# Design review: a minibinder against a bacterial DUF64370 domain-containing protein

Target sequence: MPSQRSAIAALKKLEADREALDQRQRDLEEKAAIELGQMFLGTGIETFSKKGIRKAGELLGKLGEEEGLRRLEAARPAPAREPQTSAG

Starting binder sequence: MSEEQRQEDIAILKAKIKLYGQELAVLAEALDIAVKAGDKKLADEVSRAQGRDNRKLEATKAKLAQVQ

Predicted starting complex, target first:
């Protein structure tokens, strides 16, 4: 069985490794938040209230990308001069 | 979040789960040592540390399930 000193050393190393992973995760989340913000700027969604942005994100996240986009495209007003393809 | 960022998040969460498992194994050895020595104070401290690590492990598993 490992000695007490060996067990303490193992715990300290594991804690340091975990803290490094925590830092990587914080860095990843920060980068993702910045990139999402940059993608939304200029779309008009940046004019939403904070509550409105949160709700929209929750709803779309629950639907998933494919279903969320399908519903939003279906609700989109038709352009006045869009070329039409006959439905079969 | 891009698919690459999502995959990196998953890898980090899985690595954390592995590290918590290793920490709990070492704490179990420390608990055995404290009990055999009759050191009730140390045994209680280790037991509380195990509780905190188990809670963090479960929270990390829940985050992984949300991302996957």
């Amino acid at each position: 069985m490992p000695s007490q000193r060996s067990a303490i050393a193992a715990l300290k190393k594991l804690e340091a490794d975990r803290e490094a992973l925590d830092q990587r995760q914080r860095d990843l989340e920060e980068k993702a938040a910045i990139e999402l913000g940059q993608m939304f700027l200029g779309t008009g969604i940046e004019t939403f209230s904070k509550k409105g942005i949160r709700k929209a994100g929750e709803l779309l996240g629950k639907l998933g990308e494919e279903e969320g986009l399908r519903r939003l495209e279906a609700a989109r007003p038709a352009p006045a001069r869009e070329p039409q393809t006959s439905a079969g | 979040m891009s698919e690459e960022q999502r995959q990196e998040d998953i890898a980090i969460l899985k690595a954390k789960i592995k590290l918590y498992g290793q920490e709990l194994a070492v704490l179990a050895e420390a608990l055995d040592i404290a009990v055999k020595a009759g050191d009730k104070k140390l045994a209680d401290e280790v037991s509380r540390a195990q509780g905190r690590d188990n809670r963090k492990l479960e929270a990390t598993k829940a985050k992984l399930a949300q991302v996957q």

All structures were computed, and the effect of each replacement was inferred from those predictions rather than measured.

## The ends of the interface and its polar contacts

Round 1 combined A30L in the binder's first helix with K63R in its second. Neither original residue had a consistent contact with the target. A30L+K63R outperformed the starting design in silico by a wide margin and became the baseline. L30 settled against target Q4 and A7, and R63 formed a salt bridge with target E29, while binder K16 lost some packing against target D22. Added contact at the ends of the interface probably explained the gain, though this round could not apportion it.

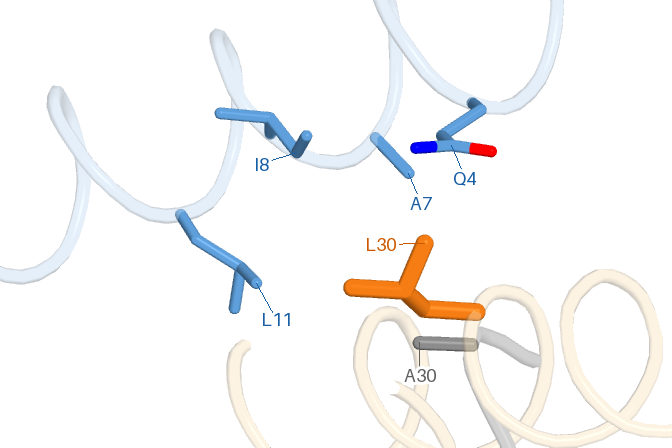
A30L is shown with target Q4, A7, I8 and L11, with the old side chain in gray, the new one in orange and target residues in blue. These views use one predicted model apiece and draw its polar contacts as dashes; the text follows the consensus of the predictions, so the two can differ.

Round 2 tried Q22E, at a first-helix glutamine that rested against target L14. Predicted binding was essentially unchanged, and the baseline stood. Glutamate kept the L14 contact, presumably because it offered the same length of side chain despite its charge.

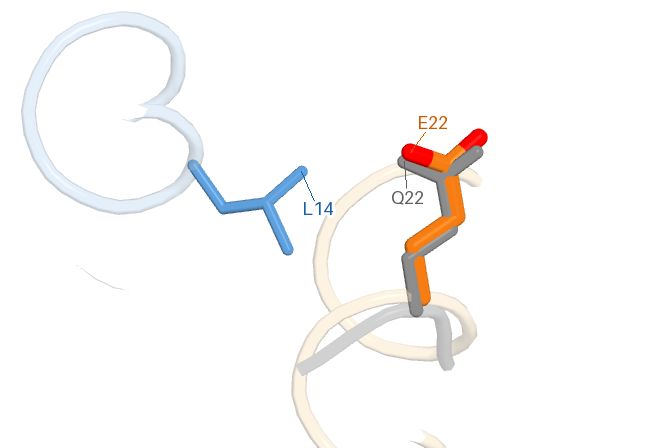
Q22E is shown beside target L14.

In round 3, E8K reversed a charge early in the first helix, where E8 had formed a salt bridge with target R24 and lain against target L28. The variant was predicted to bind worse and was dropped. Lysine still reached L28, but the bridge was gone, and binder D9 lost its contacts with target Q25 and L28. Removing the arginine's acidic partner likely loosened this stretch.

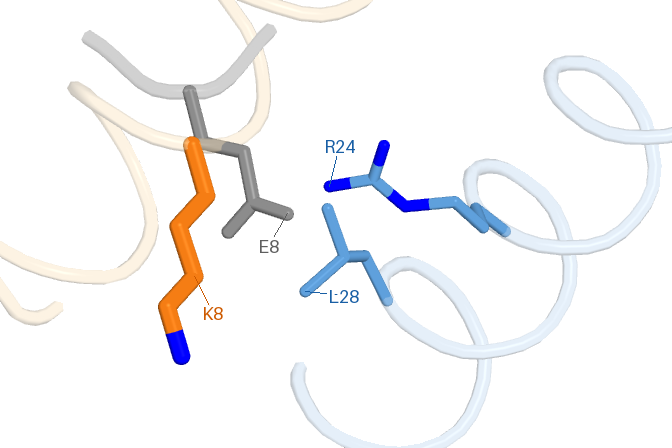
E8K is shown with target R24 and L28.

Round 4 tested E8K+R63E, altering the binder's salt-bridge partners for target R24 and E29, respectively. The pair heavily underperformed the baseline in silico. The losses around binder positions 8 and 9 recurred, and E63, although hydrogen-bonded to target Q25, sat near the negative charge of target E29. Since the drop exceeded that of E8K alone, repulsion between the two glutamates plausibly added to the cost.

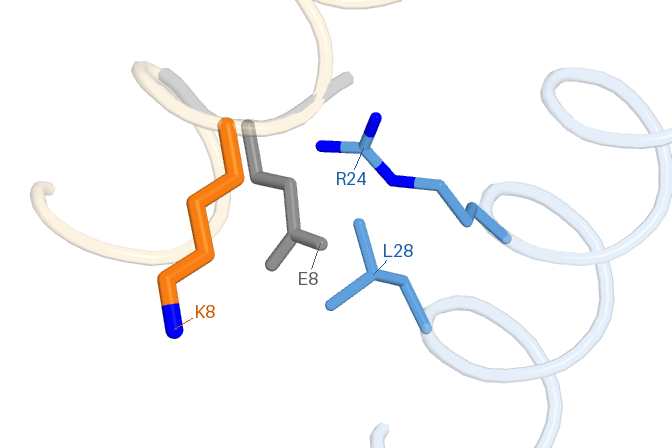
The E8K replacement of E8K+R63E is shown with target R24 and L28.

## The middle of the binder's first helix

Round 5 introduced Y20Q+V26F. Y20 had leaned on target R18, and V26 had filled a nonpolar patch formed by target A7, A10 and L11. Together the replacements were predicted to diminish binding sharply, and neither was kept. The binder could not be placed reliably on the target, so there were no new contacts to interpret and no grounds for blaming one replacement over the other.

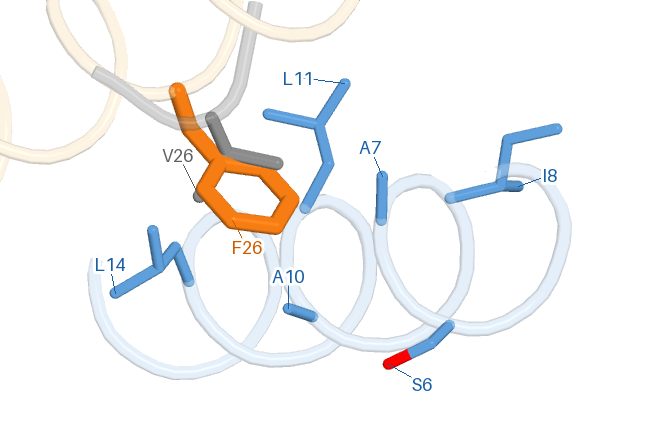
V26F is shown among target residues including A7, A10 and L11.

Round 6 enlarged a small residue touching target L21, through A15Y. This variant underperformed the baseline in silico. Tyrosine touched the same leucine and found no additional partner. The ring may have been awkward to accommodate, but the contacts did not explain the loss.

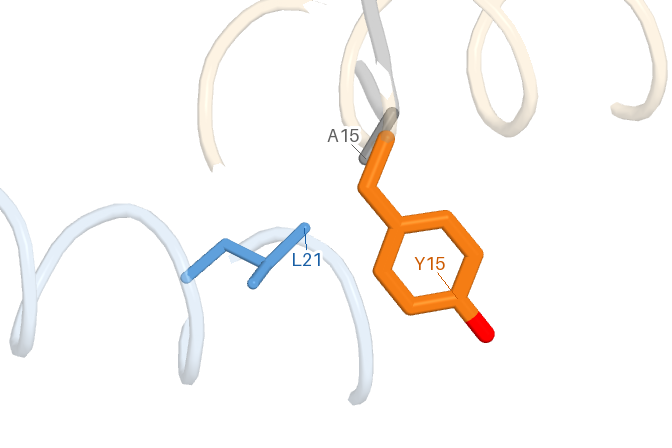
A15Y is shown next to target L21.

Round 7 paired K16R with V26S. K16 had lain against target L21, formed a salt bridge with target D22 and hydrogen-bonded to target Q25, while V26 had covered target A7, A10 and L11. K16R+V26S was predicted to bind worse than the baseline. Arginine preserved the lysine's interactions, whereas serine retained only L11. Elsewhere, binder E23 gained contact with target L11, binder Y20 left target R18, and binder D9 lost its hydrogen bond to target Q25. Poorer coverage of the nonpolar patch was a plausible cause, although V26S was never tested alone.

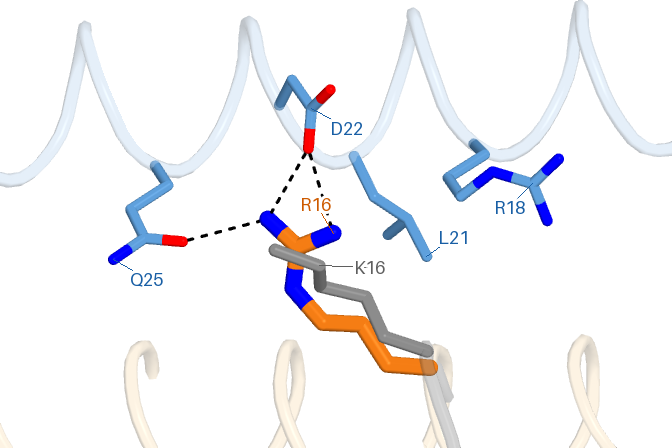
K16R is shown with target R18, L21, D22 and Q25.

Round 8 applied K16E+L42M, changing the lysine that engaged target L21, D22 and Q25 along with a second-helix leucine that touched target Q4. The combination was predicted to diminish binding and was set aside. E16 still met L21, but it lost the hydrogen bond and faced D22 with a like charge, while M42 only grazed Q4. Turning a salt bridge into a repulsion probably hurt, though the thinner Q4 contact could also have contributed.

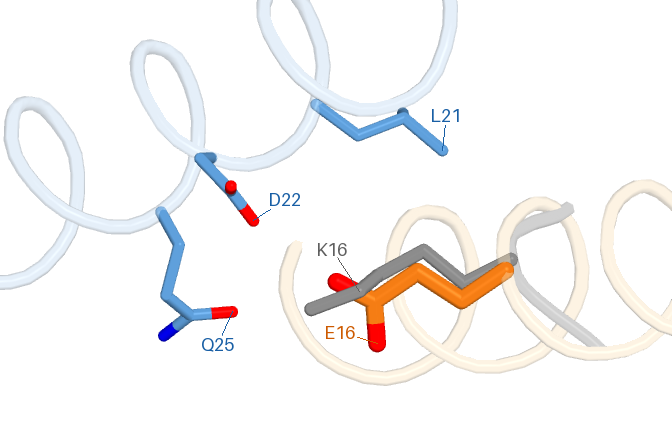
K16E is shown with target L21, D22 and Q25.

## Salt bridges and the target's N-terminal patch

In round 9, R63S shortened the second-helix residue that bridged to target E29. The variant performed about as well as the baseline in silico, and R63 stayed. Serine made no lasting target contact, so the bridge appeared dispensable. By inference, A30L was the likelier source of the gain in round 1.

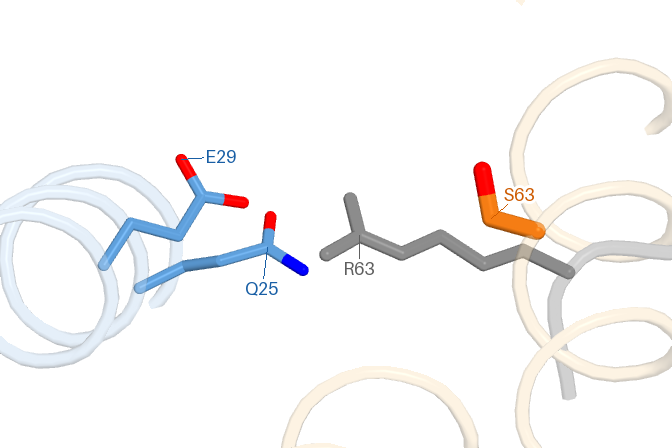
R63S is shown with target Q25 and E29.

Round 10 changed two first-helix neighbors with Q22N+E23R. Both had touched target L14, and E23 had also formed a salt bridge with target R18. The variant was predicted to bind far worse than the baseline, and no dependable bound arrangement emerged. Placing an arginine opposite R18 could have replaced attraction with repulsion, but its effect could not be separated from the shortening at position 22.

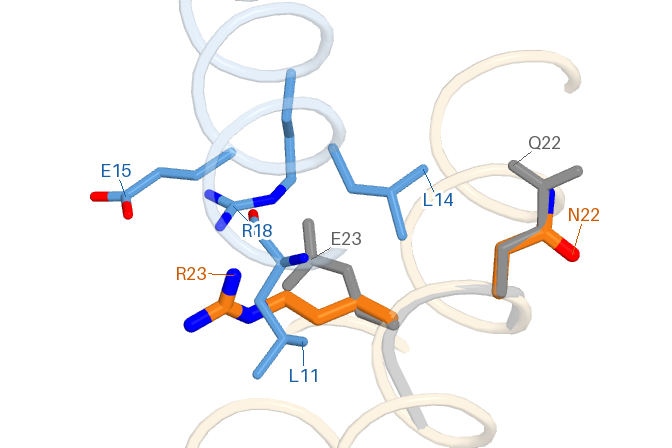
Q22N+E23R is shown laid onto the earlier design's pose, with target L11, L14, E15 and R18.

Round 11 tried V26W at the valine facing target A7, A10 and L11. It made little difference to predicted binding and was not adopted. Tryptophan kept those partners and extended to target P2, while binder L30 picked up target I8. The site evidently had room for a large ring, so bulk alone was an unlikely explanation for the result with Y20Q+V26F.

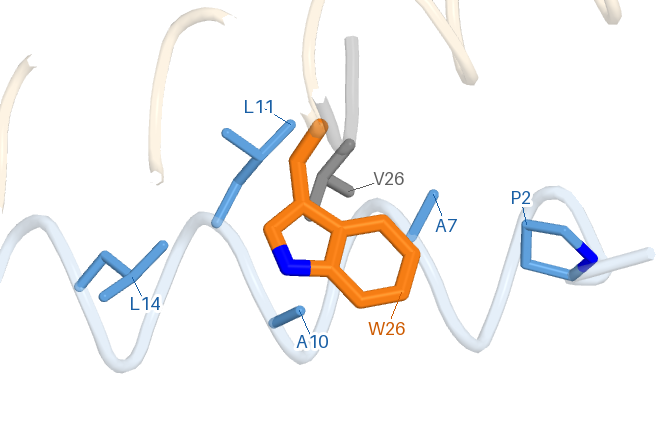
V26W is shown with target P2, A7, A10, L11 and L14.

## Along the binding face of the first helix

Round 12 made the replacement D9L, where aspartate had hydrogen-bonded to target Q25 and touched target L28. This was predicted to boost binding, and the baseline became D9L+A30L+K63R. Leucine gave up the hydrogen bond and nestled against both Q25 and L28. Farther along, binder E23 gained contact with target L11 and the like-charged E15, and binder A15 lost target L21. A nonpolar side chain probably suited L28 and the carbon stem of Q25 better than a carboxylate, which is costly to shield from water.

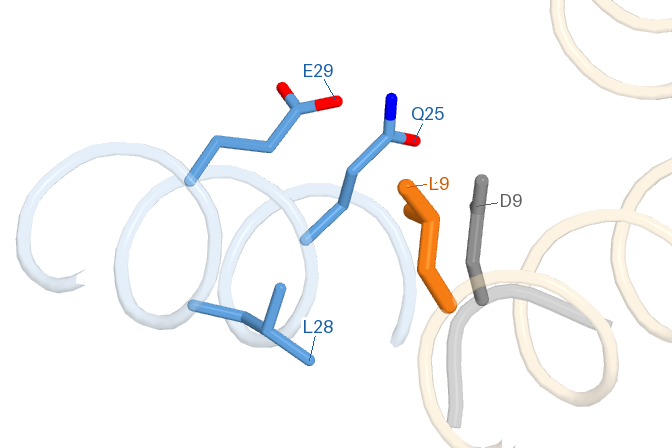
D9L is shown with target Q25, L28 and E29.

Round 13 exchanged one aromatic residue for another with Y20W, at the position resting on target R18. In silico, the variant was about level with the new baseline, so tyrosine remained. Tryptophan held the R18 contact, binder A15 regained target L21, and binder E23 drew away from target L14 and E15. Either ring seemed adequate as a flat surface for the arginine.

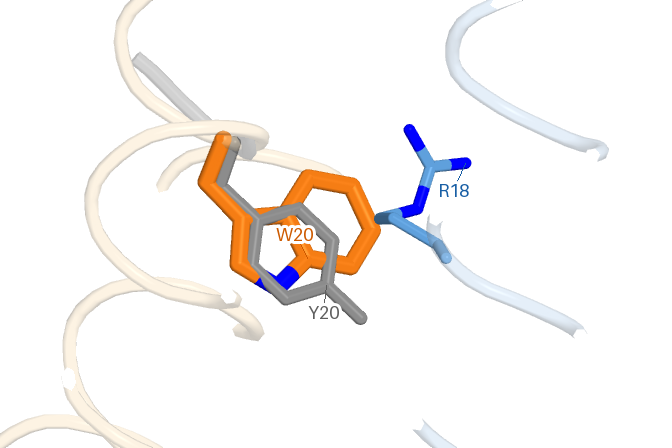
Y20W is shown beside target R18.

Round 14 tested E29I, at a binder glutamate that only brushed P2 in the target's N-terminal loop. Predicted binding hardly moved, and the baseline was retained. Isoleucine made fuller contact with the proline, but packing against a possibly mobile chain end may have been worth little.

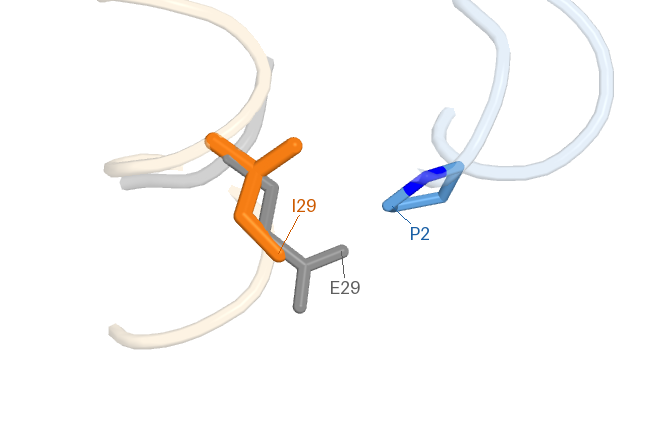
E29I is shown beside target P2.

Round 15 brought together E8K+K16Y. E8 had engaged target R24 and L28, and K16 had engaged target L21, D22 and Q25. The pair underperformed the baseline in silico. Both salt bridges disappeared, and K8 lay near the positive charge of target K31, although Y16 kept L21 and hydrogen-bonded to D22 and Q25. Nearby packing also shifted, with binder L9 losing target Q25 and binder I12 losing target L21. Lost charge pairing was the likely cause, but E8K had already been unfavorable alone, leaving the tyrosine's own effect uncertain.

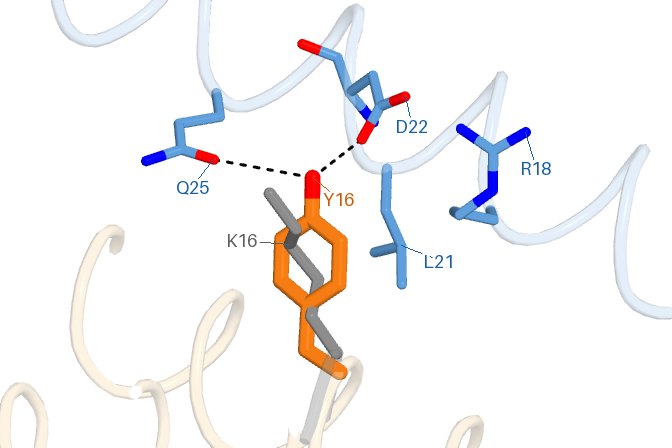
K16Y is shown with target R18, L21, D22 and Q25.

In round 16, V26I slightly lengthened the side chain lying on target A7, A10 and L11. The variant was predicted to bind about as well as the baseline, and valine was kept. Isoleucine met the same residues, and binder L9 gained a contact with target E29. As with tryptophan, extra size seemed to add little once the patch was covered.

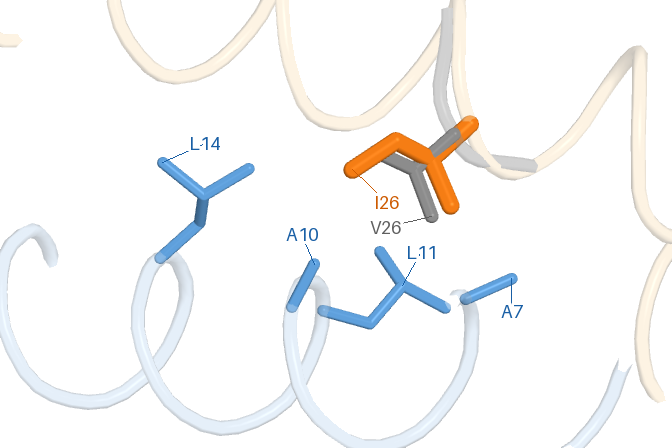
V26I is shown with target A7, A10, L11 and L14.

Round 17 placed L19W at the center of the interface, where leucine had sat against target D17 and R18. The replacement was predicted to diminish binding and was not carried forward. Tryptophan kept both partners, reached target L14 and hydrogen-bonded to its backbone. However, binder E23 lost its packing against target L14 and E15, and binder L30 lost target I8. The larger ring may have won local contacts at the expense of the fit farther along the helix.

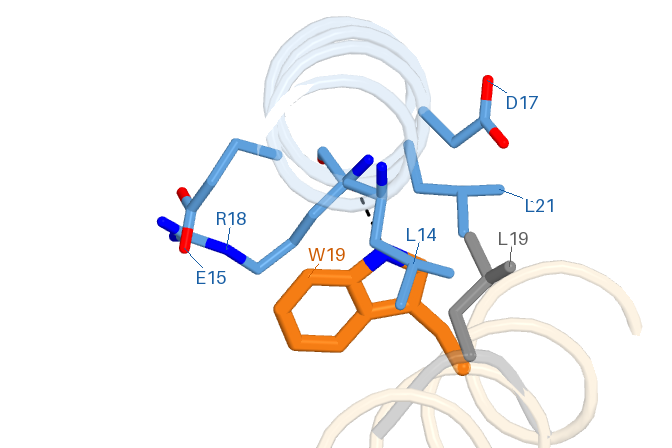
L19W is shown among target residues including L14, D17 and R18.

Round 18 repeated Q22E on the baseline containing L9, in which Q22 still touched target L14. Once again, predicted binding showed no clear change, and glutamine stayed. E22 held on to L14, while binder E23 lost its packing against target E15. Amide and acid appeared interchangeable here in both backgrounds.

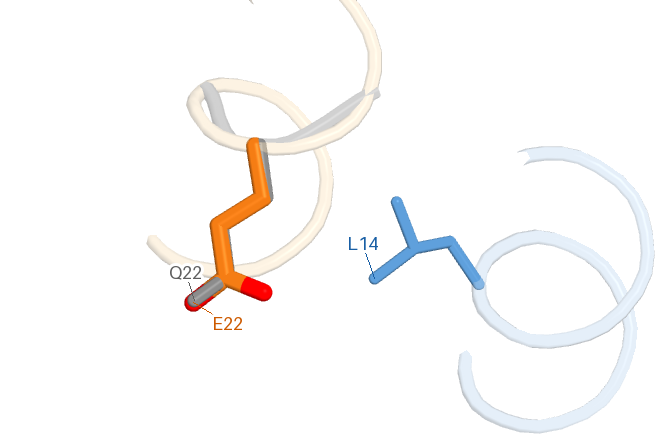
Q22E is shown next to target L14.

## The interface as a whole

The best design was D9L+A30L+K63R, which far outperformed the starting design in silico and had a confidently predicted interface.

Final binder sequence: MSEEQRQELIAILKAKIKLYGQELAVLAELLDIAVKAGDKKLADEVSRAQGRDNRKLEATKARLAQVQ

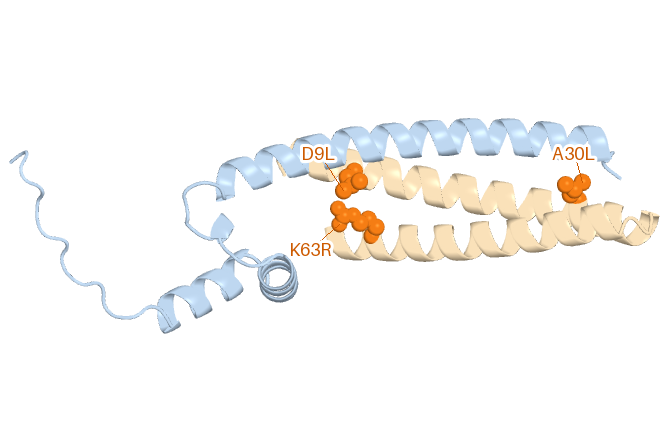
The whole final complex is shown with the target in pale blue, the binder in pale orange and the side chains of D9L, A30L and K63R as orange spheres.

The predictions favored a binder whose first helix ran along the target helix with nonpolar contacts near both ends. Leucine at binder position 9, against target Q25 and L28, was the only gain shown by a single replacement. Leucine at position 30, against target Q4 and I8, had indirect support. At position 26, valine, isoleucine and tryptophan covered target A7, A10 and L11 about equally well. Binder I12, L19, Y20 and L27 supplied further packing, and tryptophan was an acceptable alternative at position 20.

The favored designs also matched the target's charges, with binder E8 opposite target R24, binder K16 opposite target D22 and binder E23 opposite target R18. Only the first of these pairs was tested in isolation. There was more freedom at binder position 22, which accepted glutamate, position 29, which accepted isoleucine, and position 63, which accepted serine.

The predictions argued against lysine at binder position 8 and, from combined replacements, against an acid at 16 or 63, arginine at 23, serine at 26 and the pair Y20Q+V26F. They also disfavored large aromatic rings at positions 15 and 19, where alanine and leucine, respectively, gave better predicted binding.